Mutational analysis of a minibinder designed against an ester cyclase

The target is an ester cyclase, with the sequence: MSTANNKRLMKRFVEFINTSSEVLSKELIATEAKFFVPGQKEPLEGPTGYLNIINMMRSGFSDIQWELEDMVAEDNQIAARFTMRGTHDGLFFNVPATFRTIEVKAVNFYKFYNDQIIEEFGQPDLLNLLQQIGALPSMN

The minibinder starts from the sequence: SLSFSERFDIILEHLKKLKRMGIKKSRESQEQMVGAYMEAEDIEPPPNPTPEEVRAILAELLRRVNA

Predicted complex (target, then binder):
């Protein structure tokens, strides 16, 4: 399994998360993959688990899109930088819709096995997200 | 602060965008969205809309989206 192949899989993964494709989820995500998200003690699992993560975000930001900005690959891992953009049009962390737009950075780590993702540790900039929708004060 | 008309237009343009992207939002979510944004602290009178008024506002928004 090459780093070039893993980078190609990441680009297909971006297509999956931007479309919520069930077909791509089953192709790209291992059945027992573990997805670690901030604020949750137990990971979400498999293709269904990742779709639930996406749907959580879309419940607050129906039009959310992820832009892959950069990635570094070594062995079976990729570190990827994303920008998330959307409109706050639904309840999110108990904050009702504000119609503010967000532009929030994230850095995520992925592990690959047999041309599938087996693990993700996700770190979106939730502080900045909450500041952008007015739930927390801005930092100067 | 934004007027009722300005907030209505913001919601309208957003719903048109979602339609162009093929994104569906449940009727309940649409009502919550309208109610929350029309309730915003900066809005001038009239008072916060009732659930029935929210449904009426959404119905007009959807008529314009589908026109």
């Amino acid at each position: 399994m090459s780093t070039a192949n893993n980078k190609r899989l990441m680009k297909r993964f971006v297509e999956f998360i931007n479309t919520s494709s069930e077909v791509l989820s089953k192709e790209l995500i291992a059945t027992e993959a573990k997805f670690f998200v901030p604020g949750q003690k137990e990971p979400l699992e498999g293709p269904t688990g990742y779709l639930n993560i996406i749907n959580m975000m879309r419940s607050g930001f129906s039009d959310i899109q992820w832009e892959l900005e950069d990635m570094v690959a070594e062995d079976n891992q990729i570190a990827a930088r994303f920008t998330m953009r959307g409109t706050h049009d639904g309840l999110f962390f108990n904050v009702p819709a504000t119609f503010r737009t967000i532009e929030v950075k994230a850095v995520n780590f992925y592990k690959f096995y047999n041309d599938q993702i087996i693990e993700e540790f996700g770190q979106p900039d939730l502080l900045n997200l909450l500041q952008q929708i007015g739930a927390l004060p801005s930092m100067n | 602060s934004l007027s009722f008309s300005e907030r209505f237009d913001i919601i309208l343009e957003h719903l048109k965008k979602l339609k162009r992207m093929g994104i569906k939002k449940s009727r309940e979510s649409q009502e919550q969205m309208v109610g929350a944004y029309m309730e915003a602290e900066d809005i001038e009178p009239p008072p916060n809309p009732t659930p029935e008024e929210v449904r009426a506002i959404l119905a007009e928004l959807l008529r314009r989206v589908n026109a």

All structures and binding outcomes described here are computed predictions rather than measurements.

The p.Lys25Tyr variant is thought to leave the binder far less able to bind the target. In the starting design, which serves as the first parent, Lys25 reaches from a loop to form a salt bridge with target Asp89 and hydrogen bonds with the Asp89 backbone and Ser62. With tyrosine, the binder cannot be placed reliably on the target. The missing positive charge is a plausible cause.

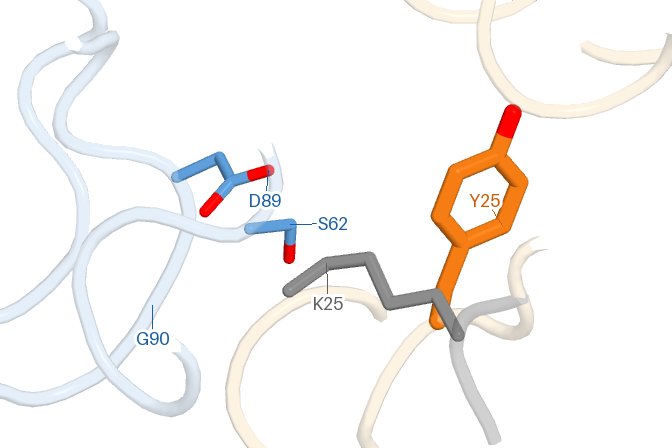
Binder p.Lys25Tyr laid onto the parent's pose, with the old side chain in gray, the new one in orange and target Ser62, Asp89 and Gly90 in blue. These views use one predicted model apiece and draw its polar contacts as dashes; only those that persist from model to model count as bonds in the text.

Carrying p.Ile11Trp and p.Leu18Ile, the binder forms a predicted interaction much weaker than that of the parent. Both positions lie in the first helix, where Ile11 rests against target Phe99 and Leu18 against target Ser62 and Asp63. The variant has no well-defined binding mode. Tryptophan adds bulk and isoleucine moves a branch closer to the backbone, so either could disturb the fit.

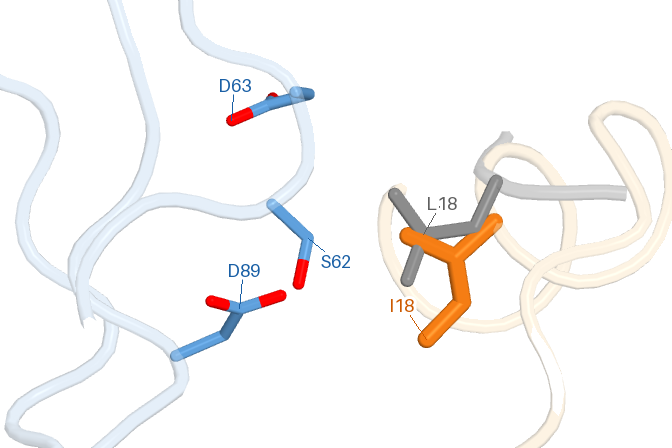
Binder p.Leu18Ile beside target Ser62, Asp63 and Asp89.

If the binder takes on p.Gln30Met and p.Gly35Lys, its engagement with the target will likely be enhanced. Neither of these second-helix positions makes lasting contact with the target before or after, so the contacts do not explain the gain. Replacing a flexible glycine may steady the helix, although the two mutations are not tested separately. This variant becomes the parent.

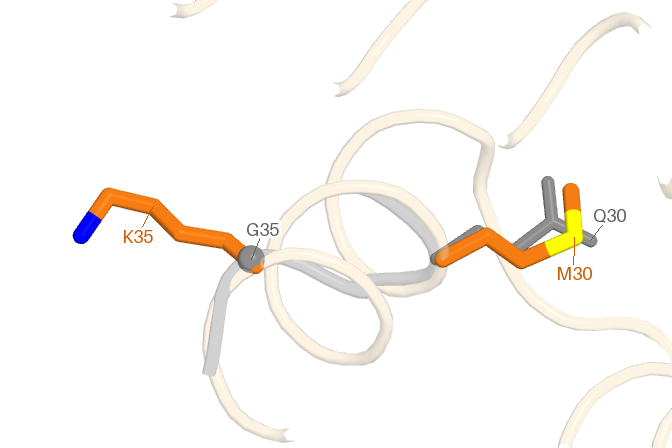
Binder p.Gln30Met and p.Gly35Lys, with no target residue close enough to draw.

According to the prediction, the p.Met33Glu variant binds far worse than the parent. Met33, in the second helix, lies against target Asp89 and Phe99, and with glutamate the model finds no dependable arrangement of the complex. The mutation probably does harm twice over, withdrawing a hydrophobic partner from the aromatic ring and bringing a negative charge next to the aspartate.

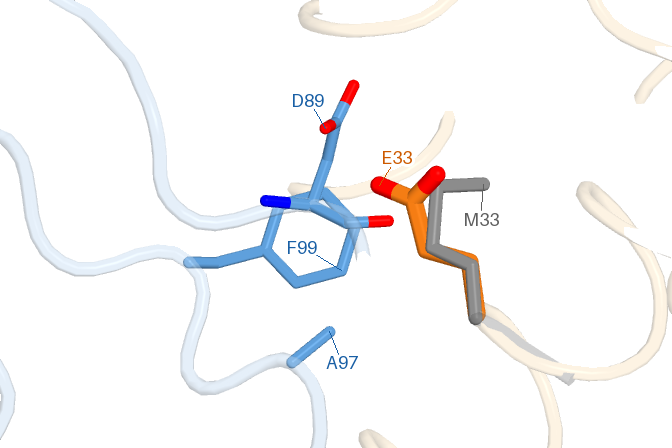
Binder p.Met33Glu laid onto the parent's pose, with target Asp89, Ala97 and Phe99.

Once p.Lys17Arg and p.Met33Gln are introduced, binding is expected to decrease relative to the parent. Lys17, in the first helix, packs against target Asp63 and forms a salt bridge with it. Arginine keeps the charge but alters its geometry, while glutamine puts a polar amide where binder Met33 meets target Phe99. The variant's placement is uncertain, and either mutation could be responsible.

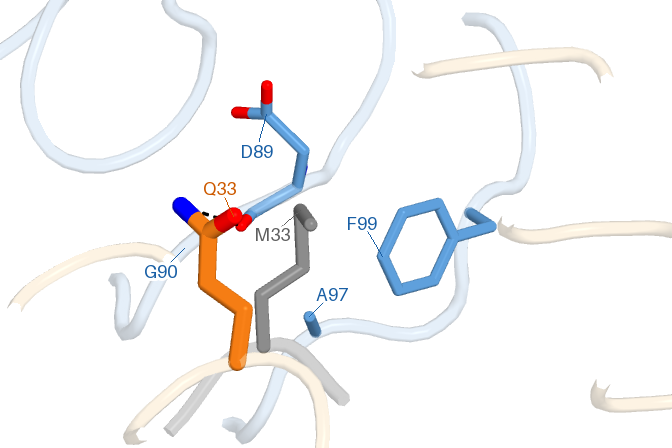
Binder p.Met33Gln near target Asp89, Gly90, Ala97 and Phe99.

For the binder in complex with the target, p.Lys25Phe is predicted to be a strongly affinity-reducing change. Phenylalanine can supply neither the lysine's hydrogen bond to target Ser62 nor its salt bridge to Asp89, and no convincing complex emerges. Together with the tyrosine result, this suggests that an aromatic ring is a poor substitute for an amino group here.

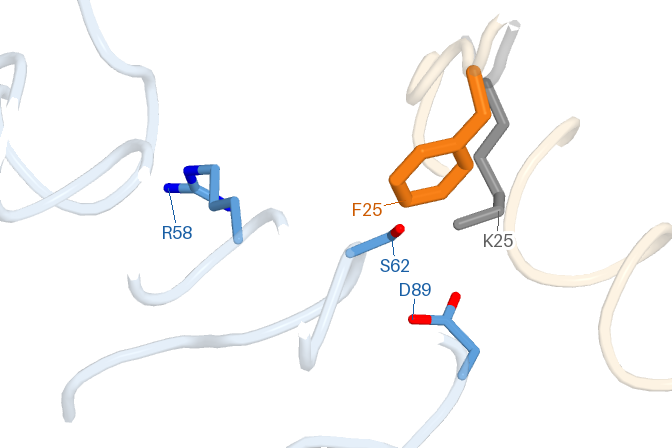
Binder p.Lys25Phe laid onto the parent's pose, with target Arg58, Ser62 and Asp89.

The p.Leu18Asn variant is thought to leave the binder much less able to bind. Leu18 covers target Ser62 and Asp63, whereas the asparagine variant settles into no clear orientation. Although an amide might seem suited to these polar residues, the position appears to call for nonpolar packing, and asparagine is also less favorable in a helix.

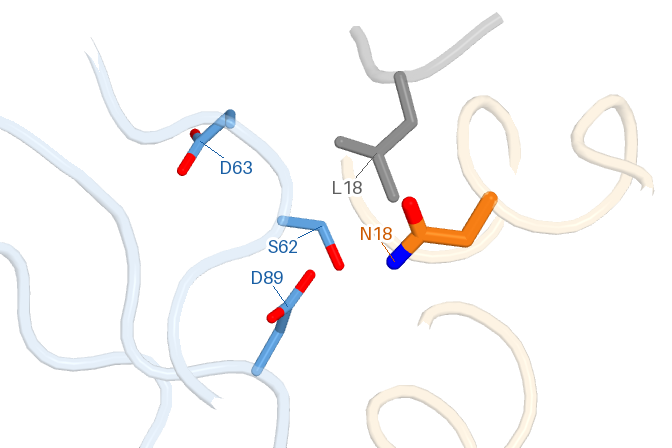
Binder p.Leu18Asn laid onto the parent's pose, with target Ser62, Asp63 and Asp89.

Carrying p.Leu18Ser, the binder forms a modelled interaction far weaker than the parent's. Its position on the target is again unresolved. Serine is small and polar, and it presumably leaves empty much of the space that leucine fills against target Ser62 and Asp63.

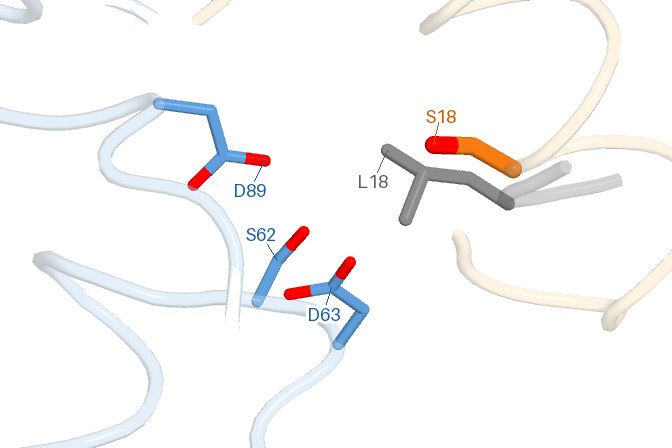
Binder p.Leu18Ser beside target Ser62, Asp63 and Asp89.

If the binder takes on p.Ile10Tyr and p.Ile11Phe, its engagement with the target will likely be impaired. Both first-helix isoleucines touch target Phe99, as do their aromatic replacements, and Tyr10 adds a hydrogen bond to the Phe99 backbone. Elsewhere, binder Met21 gains contact with target Gln65, while binder Ala36 leaves target Pro96. The larger rings may seat the binder slightly differently, at a cost that the new hydrogen bond does not repay.

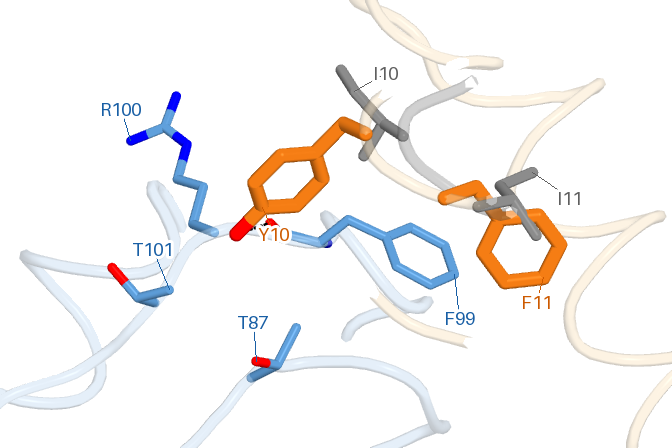
Binder p.Ile10Tyr and p.Ile11Phe with target Thr87, Phe99, Arg100 and Thr101.

According to the prediction, the variant with p.Leu18Trp and p.Tyr37Asp binds much worse than the parent. Tyr37, in the second helix, normally rests on target Thr98 and Phe99, but this variant yields no trustworthy complex. Aspartate removes that aromatic surface, and tryptophan may be too large for the leucine's place by target Ser62 and Asp63. Their separate contributions are unknown.

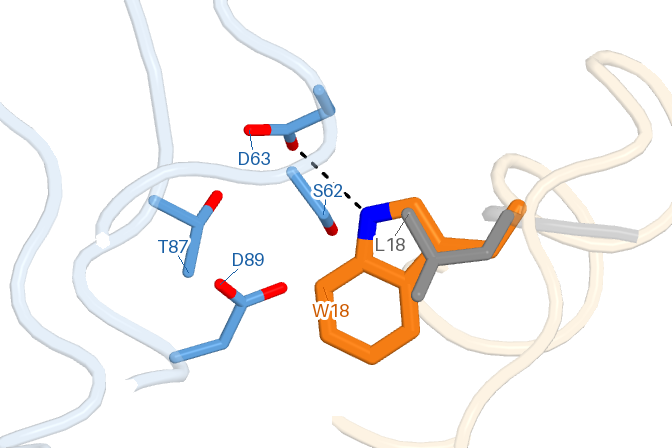
Binder p.Leu18Trp with target Ser62, Asp63, Thr87 and Asp89.

Once p.Leu18Phe and p.Lys25Asn are introduced, binding is expected to fall sharply below that of the parent. Both original residues meet target Ser62, and the variant's docking is too uncertain to assign new contacts. Phenylalanine keeps position 18 hydrophobic but changes its shape, while asparagine is short and neutral and cannot reproduce the salt bridge to target Asp89. Either could suffice.

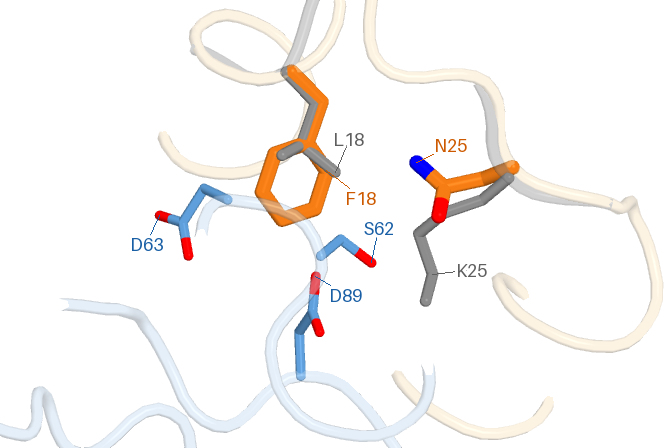
Binder p.Leu18Phe and p.Lys25Asn laid onto the parent's pose, with target Ser62, Asp63 and Asp89.

In the modelled complex, p.Lys25Glu is a change that greatly reduces affinity. The parent's links to target Ser62 and Asp89 give way to a poorly determined interface. Charge reversal would turn attraction to Asp89 into repulsion, but the neutral replacements also fare very badly, so losing the lysine is probably damaging in itself.

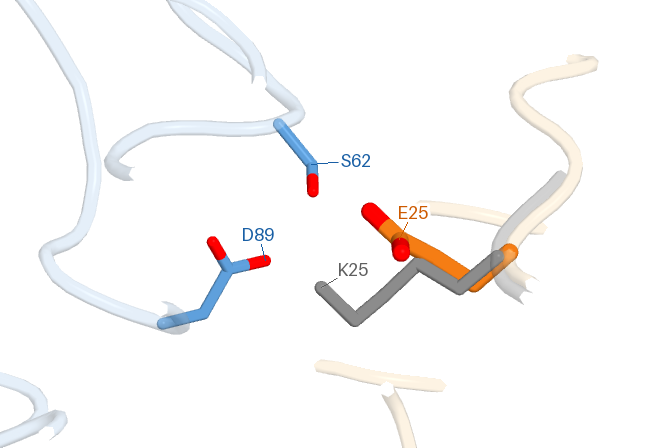
Binder p.Lys25Glu laid onto the parent's pose, with target Ser62 and Asp89.

The p.Pro46Tyr variant is thought to leave the binder far better able to bind the target. The position lies in the loop after the second helix, and neither proline nor tyrosine touches the target consistently. Direct contacts therefore offer no explanation, though removing a proline could let the loop support the binding helices differently. The mutation is carried forward in the new parent.

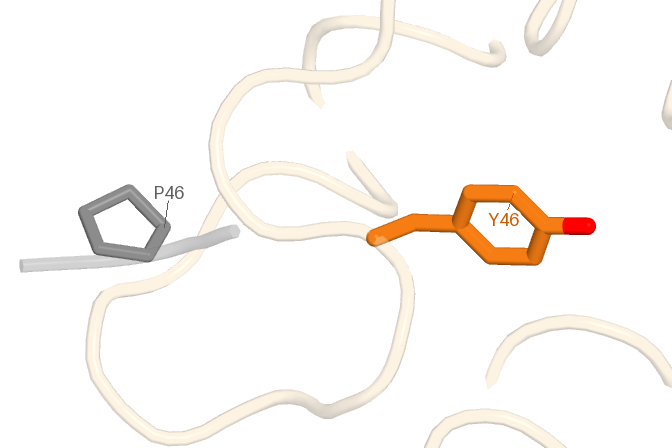
Binder p.Pro46Tyr, with the old binder laid onto the new pose and no target residue near enough to draw.

Carrying p.Leu18Glu and p.Ile23Leu, the binder forms a predicted interaction much weaker than that of the parent. In this parent, Leu18 touches target Ser62, and the loop residue Ile23 touches Ser62 and Asp63. The variant cannot be positioned with any assurance. A carboxylate near an acidic patch is the likelier culprit, given the other results at position 18, but the subtler change at position 23 is not isolated.

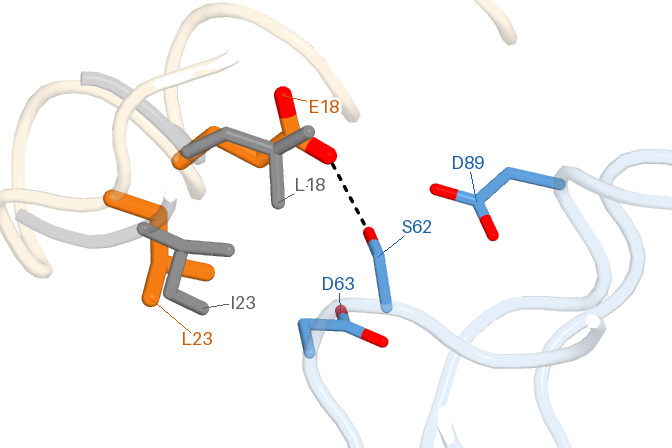
Binder p.Leu18Glu and p.Ile23Leu with target Ser62, Asp63 and Asp89.

If the binder takes on p.His14Val and p.Tyr37Val, its engagement will likely be severely impaired. His14, in the first helix, lies against target Thr87, Asp89 and Phe99 and hydrogen bonds to Asp89, whereas Val14 meets only Asp63 and Thr87. Val37 retains target Phe99 but loses Thr98. The binder also shifts: its Arg7 reaches Phe99, its Ile23 leaves Ser62 and Asp63, and its Lys25 releases the Asp89 backbone. Together, the two small side chains seem unable to hold the original seating.

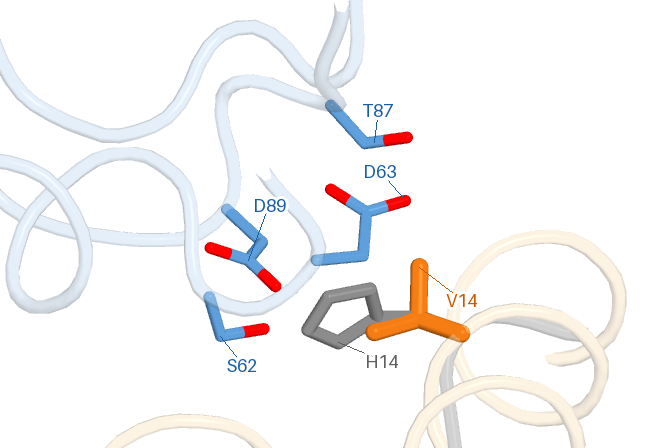
Binder p.His14Val, with the old binder laid onto the new pose, near target Ser62, Asp63, Thr87 and Asp89.

According to the prediction, the variant with p.Lys17Asn and p.Lys25His binds far worse than the parent. Asn17 has no persistent contact in place of the salt bridge to target Asp63. His25 packs against target Ser62 and keeps the hydrogen bond to it, but loses both the salt bridge and the backbone hydrogen bond to Asp89. Binder Leu18 also parts from Ser62. Hydrogen bonding to the serine is apparently insufficient when both charge pairs are gone.

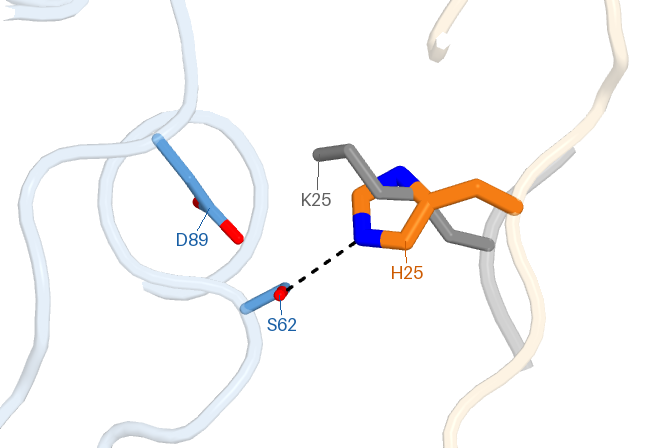
Binder p.Lys25His beside target Ser62 and Asp89.

Once p.Glu39Phe and p.Pro47Lys are introduced, binding is expected to increase relative to the parent. Position 39 is in the second helix and position 47 in the following loop, and neither engages the target steadily in either design. The pair makes the binder's net charge more positive, which might suit an acidic site, but the contacts do not establish a cause. Both mutations pass into the next parent.

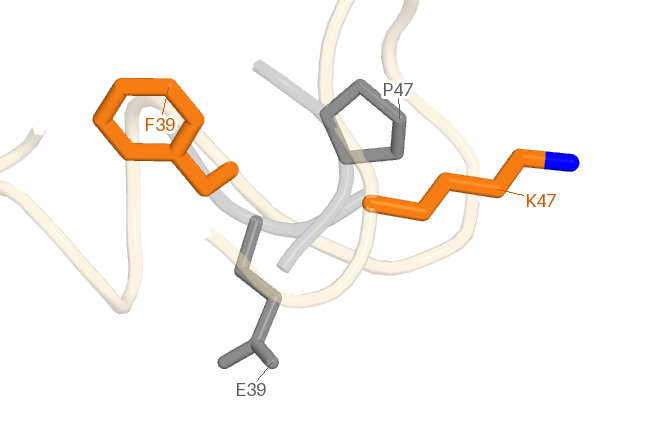
Binder p.Glu39Phe and p.Pro47Lys, with no target residue within drawing range.

For the complex, p.Ile43Ala with p.Glu53Gln is predicted to be a roughly affinity-neutral change. These loop and third-helix positions have no stable target contact before or after mutation. Removing an acidic residue brings no evident gain here, which cautions against treating net charge as a general explanation. The parent is retained.

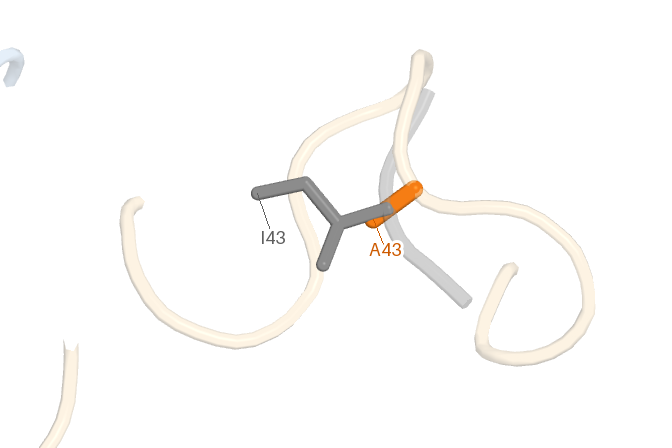
Binder p.Ile43Ala, with no target residue close enough to show.

The variant with p.Met33Gln and p.Tyr37Phe is thought to leave the binder less able to bind. Gln33 keeps the methionine's contacts with target Asp89 and Phe99 and adds a hydrogen bond to the Asp89 backbone, while Phe37 still rests on target Thr98 and Phe99. However, binder Lys25 loses its own bond to that backbone, and binder Ala36 loses target Pro96. Glutamine may simply displace the lysine as a hydrogen-bond donor while offering Phe99 a more polar neighbor, although the missing tyrosine hydroxyl could also matter. The parent again stands.

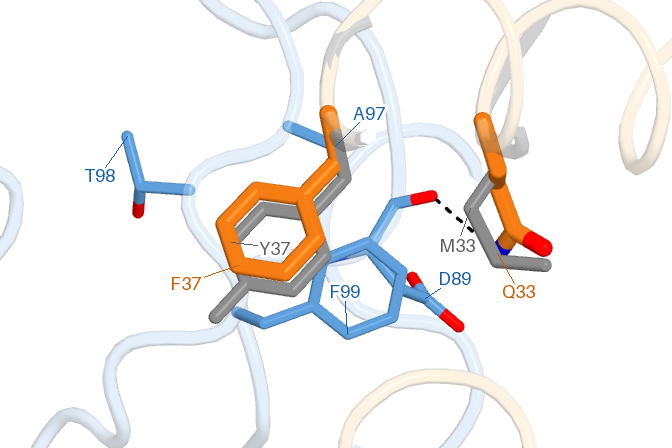
Binder p.Met33Gln and p.Tyr37Phe with target Asp89, Ala97, Thr98 and Phe99.

The best design overall carries p.Gln30Met, p.Gly35Lys, p.Glu39Phe, p.Pro46Tyr and p.Pro47Lys. Its interface is confidently modelled, and it is predicted to bind far better than the starting design. Its sequence is: SLSFSERFDIILEHLKKLKRMGIKKSRESMEQMVKAYMFAEDIEPYKNPTPEEVRAILAELLRRVNA

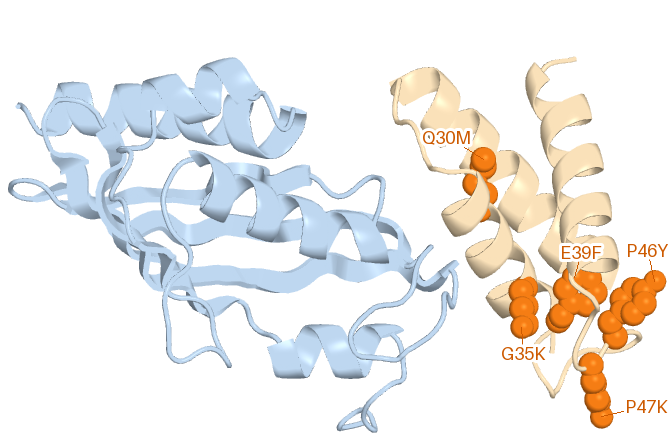
The final complex, with the target in pale blue, the binder in pale orange and the side chains that differ from the start as orange spheres.

The predictions favor a binder that pairs with the target's two aspartates while covering Phe99. On the acidic side, they favor a long, positively charged lysine at binder position 25 for target Asp89 and Ser62, another at position 17 for Asp63, and His14 as a hydrogen-bond partner for Asp89. Binder Leu18, Met21 and Ile23 supply nonpolar packing over the target's Ser62 and Asp63 loop. Around target Phe99, the preferred side chains are the aliphatic Ile10, Ile11 and Met33 and the aromatic Tyr37, with the small Ala36 against target Pro96 and Ala97. The evidence is firmest for Lys25, Leu18 and Met33, the only interface residues mutated alone.

The predictions disfavor neutral or acidic replacements at position 25, polar ones at positions 18 and 33, and, on the evidence of paired mutations, bulkier rings at positions 10, 11 and 18 or small side chains at positions 14 and 37. An added hydrogen bond does not guarantee a gain. Every computed improvement comes from positions without lasting target contact, in the second helix and the loop after it, so the favored approach is to preserve the contacting side chains and vary the scaffold behind them.